User: Which surface does this antibody Fv cover on its target, a cupin type-1 domain-containing protein?

Target: MSLALITLAPCGILPAHIHPRAANYVLSTKGSTRTYFYEENGAKMIENILTPNTMTIFPQAVLHTMFNEGCTEATLVSALSSEDPGTLTFANSLFELPIDLVSTTFGGDISSFRSRVPNLASNAIAGTRDCLARCRK

Starting design: VH: EVQLQQSGAEVVRSGASVKLSCTASGFNLKGYSIHWVKQRPEKGLEWIGAIVPLFGIKEYVPKFQGKATMTADTSSNTAYLQLSSLTSEDTAVYYCNATPLLPQAGGNYWGQGTLVTVSA VL: DIVMTQSQKFMSTSVGDRVSITCKASQNVERPVAWYQQKPGQSPKLMIYFASTRFTGVPDRFTGSGSGTDFTLTISNMQSEDLADYFCQQVFDSPLTFGAGTKLELK

Folding the sequences together gives this model.
Amino acid sequence: MSLALITLAPCGILPAHIHPRAANYVLSTKGSTRTYFYEENGAKMIENILTPNTMTIFPQAVLHTMFNEGCTEATLVSALSSEDPGTLTFANSLFELPIDLVSTTFGGDISSFRSRVPNLASNAIAGTRDCLARCRK
Amino acid sequence: EVQLQQSGAEVVRSGASVKLSCTASGFNLKGYSIHWVKQRPEKGLEWIGAIVPLFGIKEYVPKFQGKATMTADTSSNTAYLQLSSLTSEDTAVYYCNATPLLPQAGGNYWGQGTLVTVSA
Amino acid sequence: DIVMTQSQKFMSTSVGDRVSITCKASQNVERPVAWYQQKPGQSPKLMIYFASTRFTGVPDRFTGSGSGTDFTLTISNMQSEDLADYFCQQVFDSPLTFGAGTKLELK
Repeated sequence: MSLALITLAPCGILPAHIHPRAANYVLSTKGSTRTYFYEENGAKMIENILTPNTMTIFPQAVLHTMFNEGCTEATLVSALSSEDPGTLTFANSLFELPIDLVSTTFGGDISSFRSRVPNLASNAIAGTRDCLARCRK
Repeated sequence: EVQLQQSGAEVVRSGASVKLSCTASGFNLKGYSIHWVKQRPEKGLEWIGAIVPLFGIKEYVPKFQGKATMTADTSSNTAYLQLSSLTSEDTAVYYCNATPLLPQAGGNYWGQGTLVTVSA
Repeated sequence: DIVMTQSQKFMSTSVGDRVSITCKASQNVERPVAWYQQKPGQSPKLMIYFASTRFTGVPDRFTGSGSGTDFTLTISNMQSEDLADYFCQQVFDSPLTFGAGTKLELK
């Protein structure tokens, strides 16, 4: 079992990722956070809204992401069922594949986009344009 | 049957301590956050804090830090609130509440309340 | 701390009336706001959570609305059993503060 603190700035996103060797129990402690996960092809996307003292469970190796759609900081506690859970960040991993394969998968040349993908490993990123605009008001 | 049963009314001396209990029947406290709420007639409802046994997390309102201590014993399915250095300001009814950690589990259970009366 | 203000301490009403109880947060709390009903000698009961979601078993005449700072609990077709104290609570950020309450009374 390992524990981590997650802090999401207003509109912040924890990008889509998996933990290959652990289930992920996530408890909200401040603010509200929308969570999403997919178990496998054909499964429905599971969406939950976490408020303080509520939690969700991301099963081992499922693709999941989190979004603070609010205009204040959100915090969560993540408990992982292994001391060595691993993390595979979807976007970074996808674009490490040979670019021809990736471009074909998307139906077009994406080589210029690849260079703009930041290192997302374990880090939250800024949110959508709509959310950021709404929160500046 | 599902219920939270709280310990009985207490009359205690100023400066003493008291420990209140809140025992769950029909559900497991481990799947819940346990909240303590103080109520004085003219002050309404006042949140003291919450304990989340599954994560080992406790949180108190600042004015209750040092005054209140929350614990939980999952083997007896019982949560506790200890109040120390009692004064007349601590005379109130104290409620426990169990709110599920997984929202889809449903439920929101309140104990019947425990009256604490602090005498001089 | 986030202050939840219920500006009316008492509201006089009659059976059959539409009653609206307001609650204002001192800062944006988005939607995690709960409403509780408390009758004399009883524990509080959860009525509404997440601003507008009715808890299981709560009659349809209770509706919650609002987001951000302004929240309302509305009772349509008020019944005698609805006479009680009503409290809002923000559950957005610790400490999870309550409003001071609004007591519904018969005219």

Advisor: It covers a largely hydrophobic patch of strands and the neighbouring, more polar loops. The heavy chain (HC) sits mostly on the strands and the light chain (LC) mostly on the loops. All structures and binding effects here are predicted, not measured. Numbering is sequential along each chain.

User: Is LC P32S, in CDR-L1, a gain-of-affinity swap?

Advisor: No, predicted affinity is about unchanged. Proline rests against target T51, while serine only grazes target S32 and T51, so the ring's packing seems dispensable. The starting design remains the current lead.

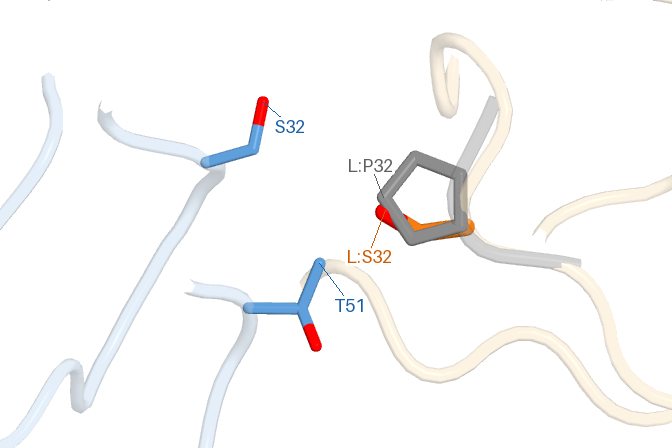
LC P32S beside target S32 and T51, with the old side chain gray, the new one orange and target residues blue. In every panel, a dashed line is a polar contact in that particular model; the text counts only contacts that most of the models share.

User: Does HC L102N, in CDR-H3, favour binding or disfavour it?

Advisor: The prediction disfavours it. Leucine lies across target M55, T56 and I57, whereas asparagine scarcely reaches M55, and HC F55 loses target A79. New contacts from HC P103 and Q104 around target N48 apparently fail to offset the lost packing in this variant.

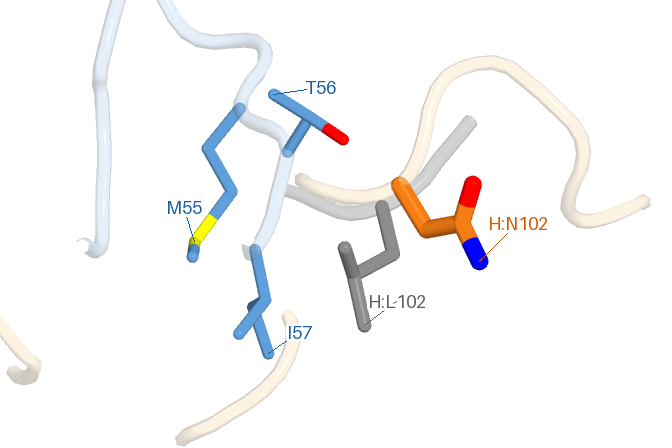
HC L102N with target M55, T56 and I57.

User: Is binding diminished in the LC P32L variant?

Advisor: No, predicted binding holds level. Leucine extends the contact from target T51 to G31, S32 and P52, but LC E30 loses its hydrogen bond to the target C71 backbone. The extra contact brings no evident advantage, and the current lead stays.

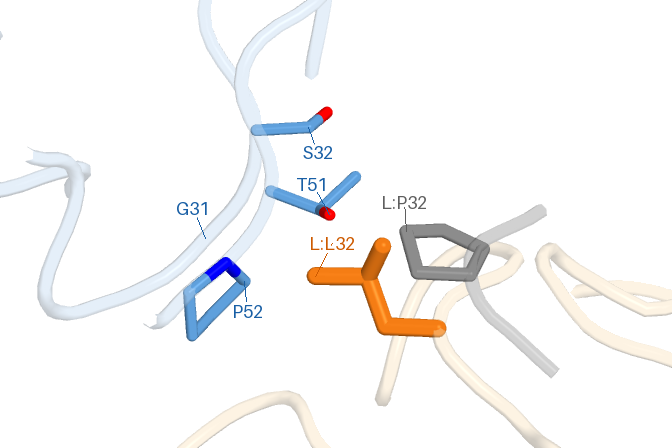
LC P32L with target G31, S32, T51 and P52.

User: True or false: HC P53L with LC F92H would favour binding relative to the current lead.

Advisor: True, as modelled, and this becomes the current lead. In CDR-L3, histidine keeps the backbone hydrogen bond to target G31 and replaces packing against G31 and T72 with a hydrogen bond to T72, which may suit this polar loop. HC position 53, in CDR-H2, has no steady target contact either way, and HC F55 loses target A79. Neither swap can be credited alone.

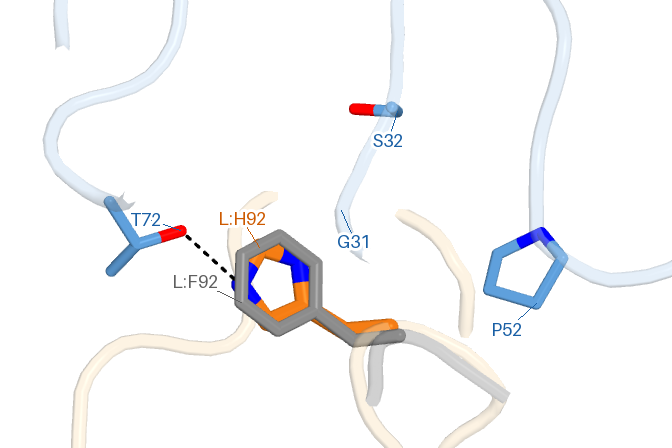
LC F92H with target G31, S32, P52 and T72.

User: Up, down or flat: how does HC I57V with HC L101I affect binding?

Advisor: Down, by prediction. Valine settles against target L27, which HC I57 only brushes. HC I101 keeps leucine's packing and backbone hydrogen bond with target M55, and HC V52 gains target N53. These contacts don't explain the decline.

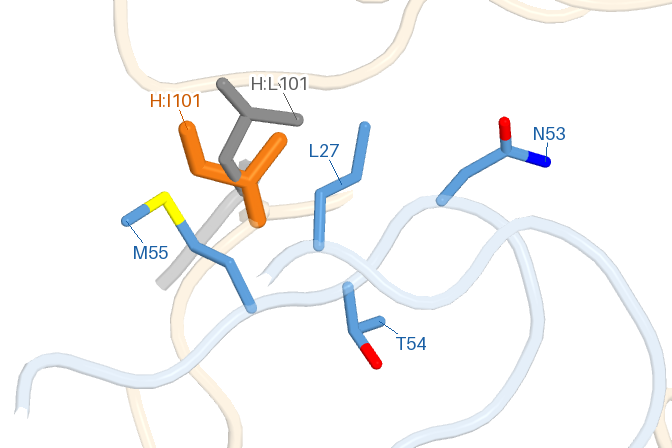
HC L101I with target L27, N53, T54 and M55.

User: Does combining HC L101I, LC H92Y and LC D93S gain affinity?

Advisor: No, predicted affinity falls sharply. In the current lead, these positions hydrogen-bond to target M55, G31 and T72 and lean on K30. The variant cannot be placed reliably, so its contacts are unknown.

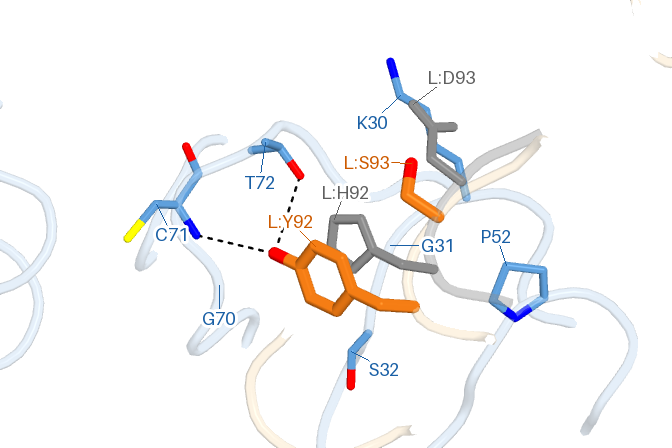
LC H92Y and D93S with target K30, G31, S32 and T72.

User: Do HC S33L and HC L101I together favour binding or disfavour it?

Advisor: They strongly disfavour it in the model, leaving no dependable binding arrangement. The small HC S33, in CDR-H1, sits against target N53. Leucine might crowd that spot, but its effect cannot be separated from that of HC L101I.

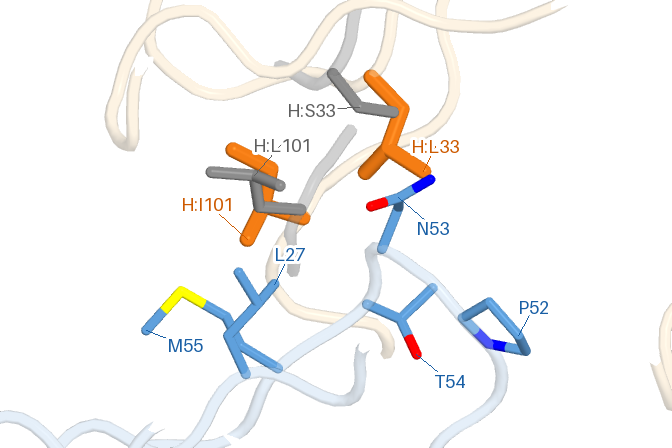
HC S33L and L101I with target P52, N53, T54 and M55.

User: Is binding diminished with HC I57V, HC L102D and LC H92F?

Advisor: No, it is computed to be about the same, so the current lead stays. Valine only skims target L27. Aspartate gives up leucine's packing on target M55 and I57, while HC P103 and Q104 gain contacts around target N48. Phenylalanine trades the hydrogen bond to target T72 for packing, and LC E30 leaves target G70. Gains may balance losses, so HC L102 seems replaceable in some settings.

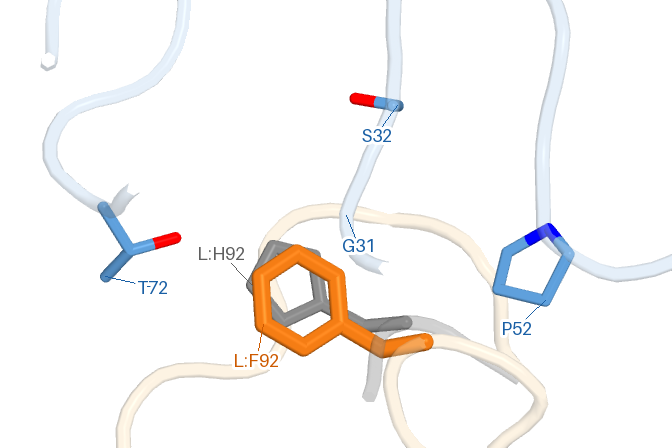
LC H92F with target G31, S32, P52 and T72.

User: True or false: HC F55Y, LC E30T and LC L96S together would favour binding.

Advisor: False; predicted binding is far worse, with no trustworthy pose. HC F55 normally nestles among target Y25, L27, M55 and V77, where tyrosine's hydroxyl could be costly to bury. However, the swaps also replace LC E30, which meets target G70 and C71, and LC L96, which grazes target N53, so the cause is uncertain.

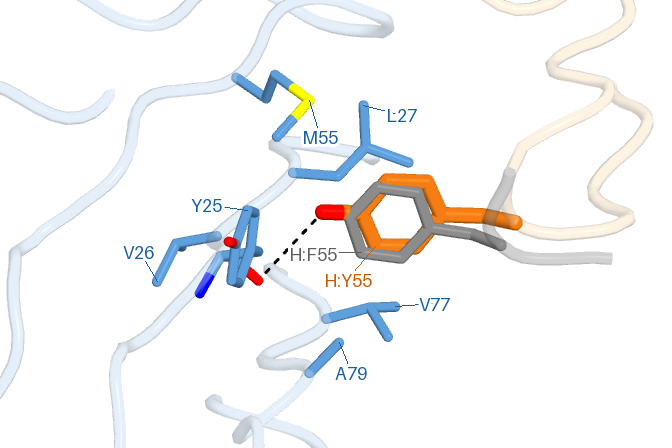
HC F55Y with target Y25, L27, M55 and V77.

User: Up, down or flat for HC S33K, L101I and L102H together?

Advisor: Far down, the prediction says. The original residues touch target N53, M55 and I57, and the variant has no reliable placement. Crowding by the long lysine is plausible, though either CDR-H3 swap could contribute.

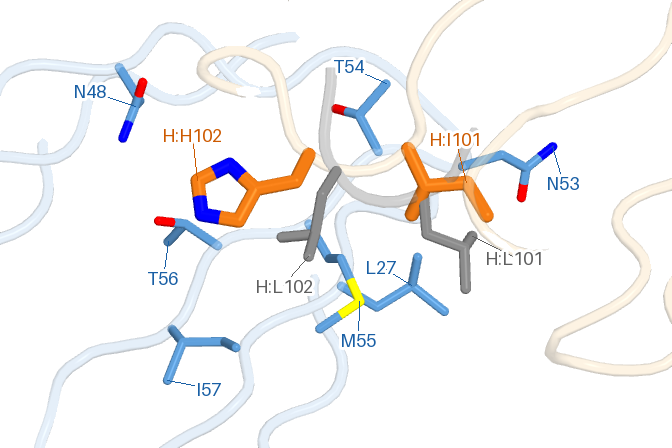
HC L101I and L102H with target N53, M55, T56 and I57.

User: Is LC E30L a gain-of-affinity swap?

Advisor: Yes, predicted affinity improves, making this the current lead. Glutamate's contacts with target G70 and C71 give way to leucine packing against target E69. Removing a negative charge near that acidic residue may help. LC H92 also gains hydrogen bonds to target S32 and loses its backbone bond to G31, and some HC contacts shift, so the benefit could be partly indirect.

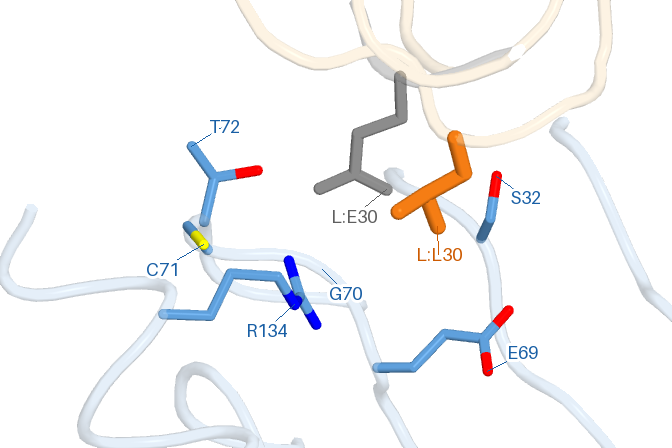
LC E30L with target E69, G70, C71 and R134.

User: Do HC L54V, F55L and L101F together favour binding or disfavour it?

Advisor: They are predicted to disfavour it heavily. Valine nearly loses target M55, and HC L55 retains only L27 from the target's Y25, L27, M55 and V77 cluster. HC F101 preserves the contacts with target M55. Despite some new contacts nearby, the smaller CDR-H2 side chains probably cover the hydrophobic patch too poorly, though no swap is isolated.

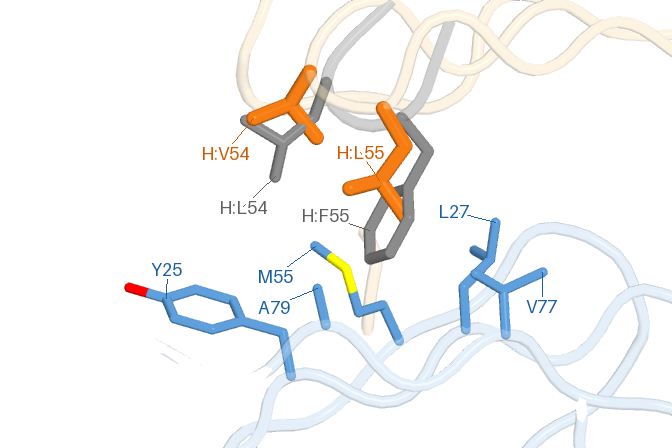
HC L54V and F55L with target Y25, L27, M55 and V77.

User: Is binding diminished in the HC L101N variant?

Advisor: Yes, modelled binding is diminished. Asparagine keeps the packing and backbone bond with target M55 and even adds a hydrogen bond to the target N53 backbone, so the contacts alone don't explain it. Stripping water from the amide may cost more than the new bond repays.

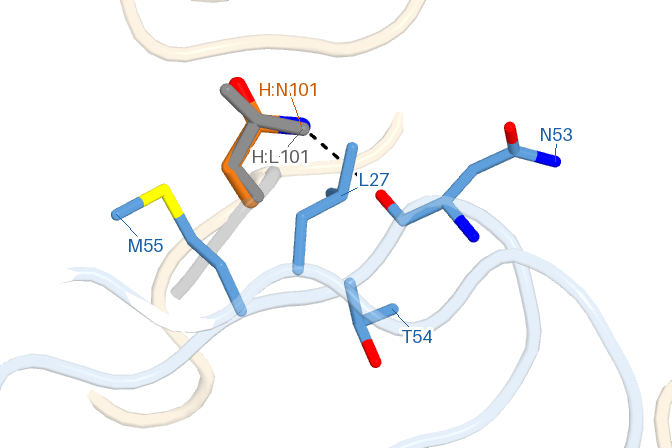
HC L101N with target L27, N53, T54 and M55.

User: True or false: HC F55Y with LC H92V and LC D93K would favour binding.

Advisor: False; expected binding is much weaker, and no credible pose emerges. Valine cannot reproduce histidine's side-chain hydrogen bond to target S32, lysine brings positive charge near target K30, and tyrosine adds a hydroxyl at the hydrophobic patch. Any of these might contribute.

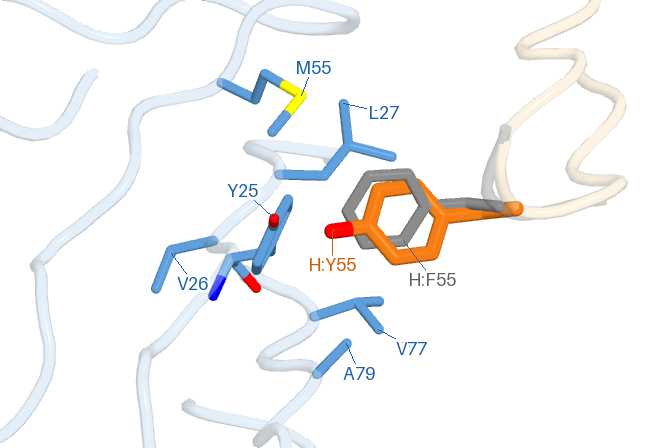
HC F55Y, laid onto the earlier design's pose, with target Y25, L27, M55 and V77.

User: Up, down or flat for LC P32L, T53N and S94T together?

Advisor: Up, as computed, and this becomes the current lead. Leucine reaches target I49 as well as T51. LC T94 packs against target P52 and makes a backbone hydrogen bond to K30, where serine only brushes T29 and P52. LC D93 gains a salt bridge with target K30, while LC position 53 makes no steady contact either way. LC P32L alone is neutral in the starting design, so the gain may depend on its companions or the changed background.

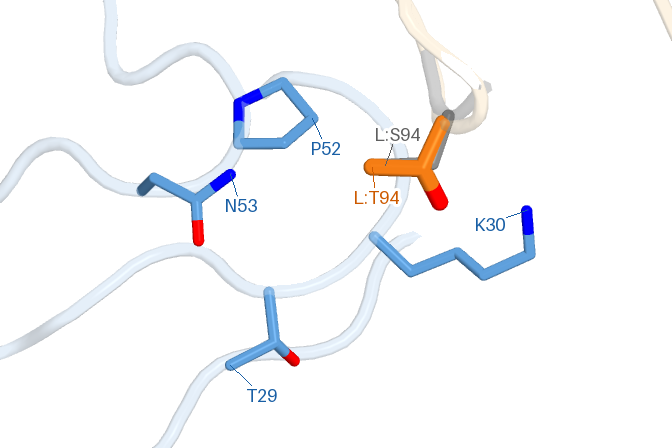
LC S94T with target T29, K30, P52 and N53.

User: Does HC Q104N with LC F50Y gain affinity?

Advisor: No, predicted affinity is essentially unchanged, and the current lead stays. Asparagine turns a glancing contact with target N48 into a hydrogen bond, and HC P103 gains target L50. Tyrosine, in CDR-L2, loses most of phenylalanine's packing against target I49 and T51. The effects may cancel.

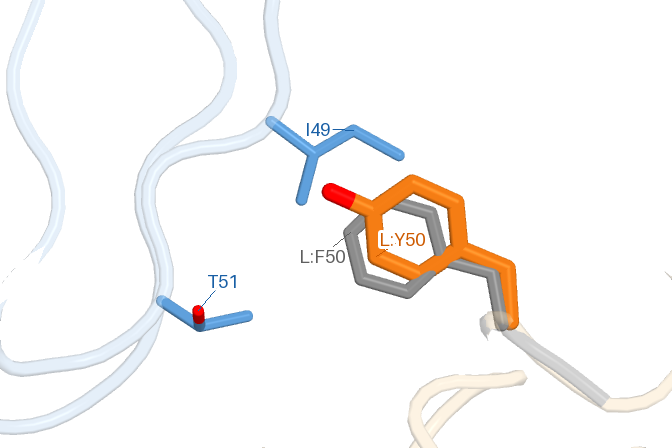
LC F50Y with target I49 and T51.

User: Which design comes out best overall?

Advisor: The one carrying HC P53L and LC E30L, P32L, T53N, F92H and S94T. It is predicted to bind far better than the start, with a confidently modelled interface.

Final design: VH: EVQLQQSGAEVVRSGASVKLSCTASGFNLKGYSIHWVKQRPEKGLEWIGAIVLLFGIKEYVPKFQGKATMTADTSSNTAYLQLSSLTSEDTAVYYCNATPLLPQAGGNYWGQGTLVTVSA VL: DIVMTQSQKFMSTSVGDRVSITCKASQNVLRLVAWYQQKPGQSPKLMIYFASNRFTGVPDRFTGSGSGTDFTLTISNMQSEDLADYFCQQVHDTPLTFGAGTKLELK

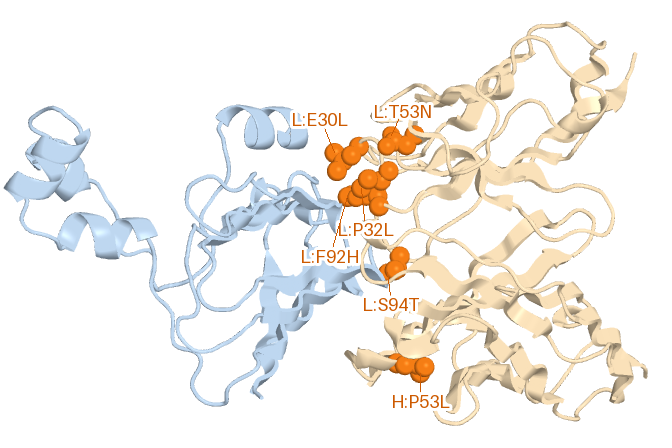
The whole final complex, with the target pale blue, the binder pale orange and side chains that differ from the start as orange spheres.

User: What does this target want from a binder?

Advisor: On the strands, the predictions favour hydrophobic coverage: aromatic HC F55 against target Y25, L27, M55 and V77, with leucines at HC 54, 101 and 102 around target M55. HC L101 also supplies a backbone hydrogen bond, and every variant replacing it fares worse, while HC 102 seems more negotiable. A small HC S33 fits beside target N53.

Around the loops, they favour a mixture. LC L30 packs against target E69, and LC L32 and F50 cover target I49 and T51 on the adjoining surface. Polar LC H92, D93 and T94 bond to target K30, G31 and S32, with the aspartate complementing the lysine's charge.

They argue against asparagine at HC 101 or 102. More tentatively, since the evidence comes from combined swaps, they discourage bulk at HC 33, smaller side chains at HC 54 and 55, tyrosine at HC 55 and losing the acid at LC 93.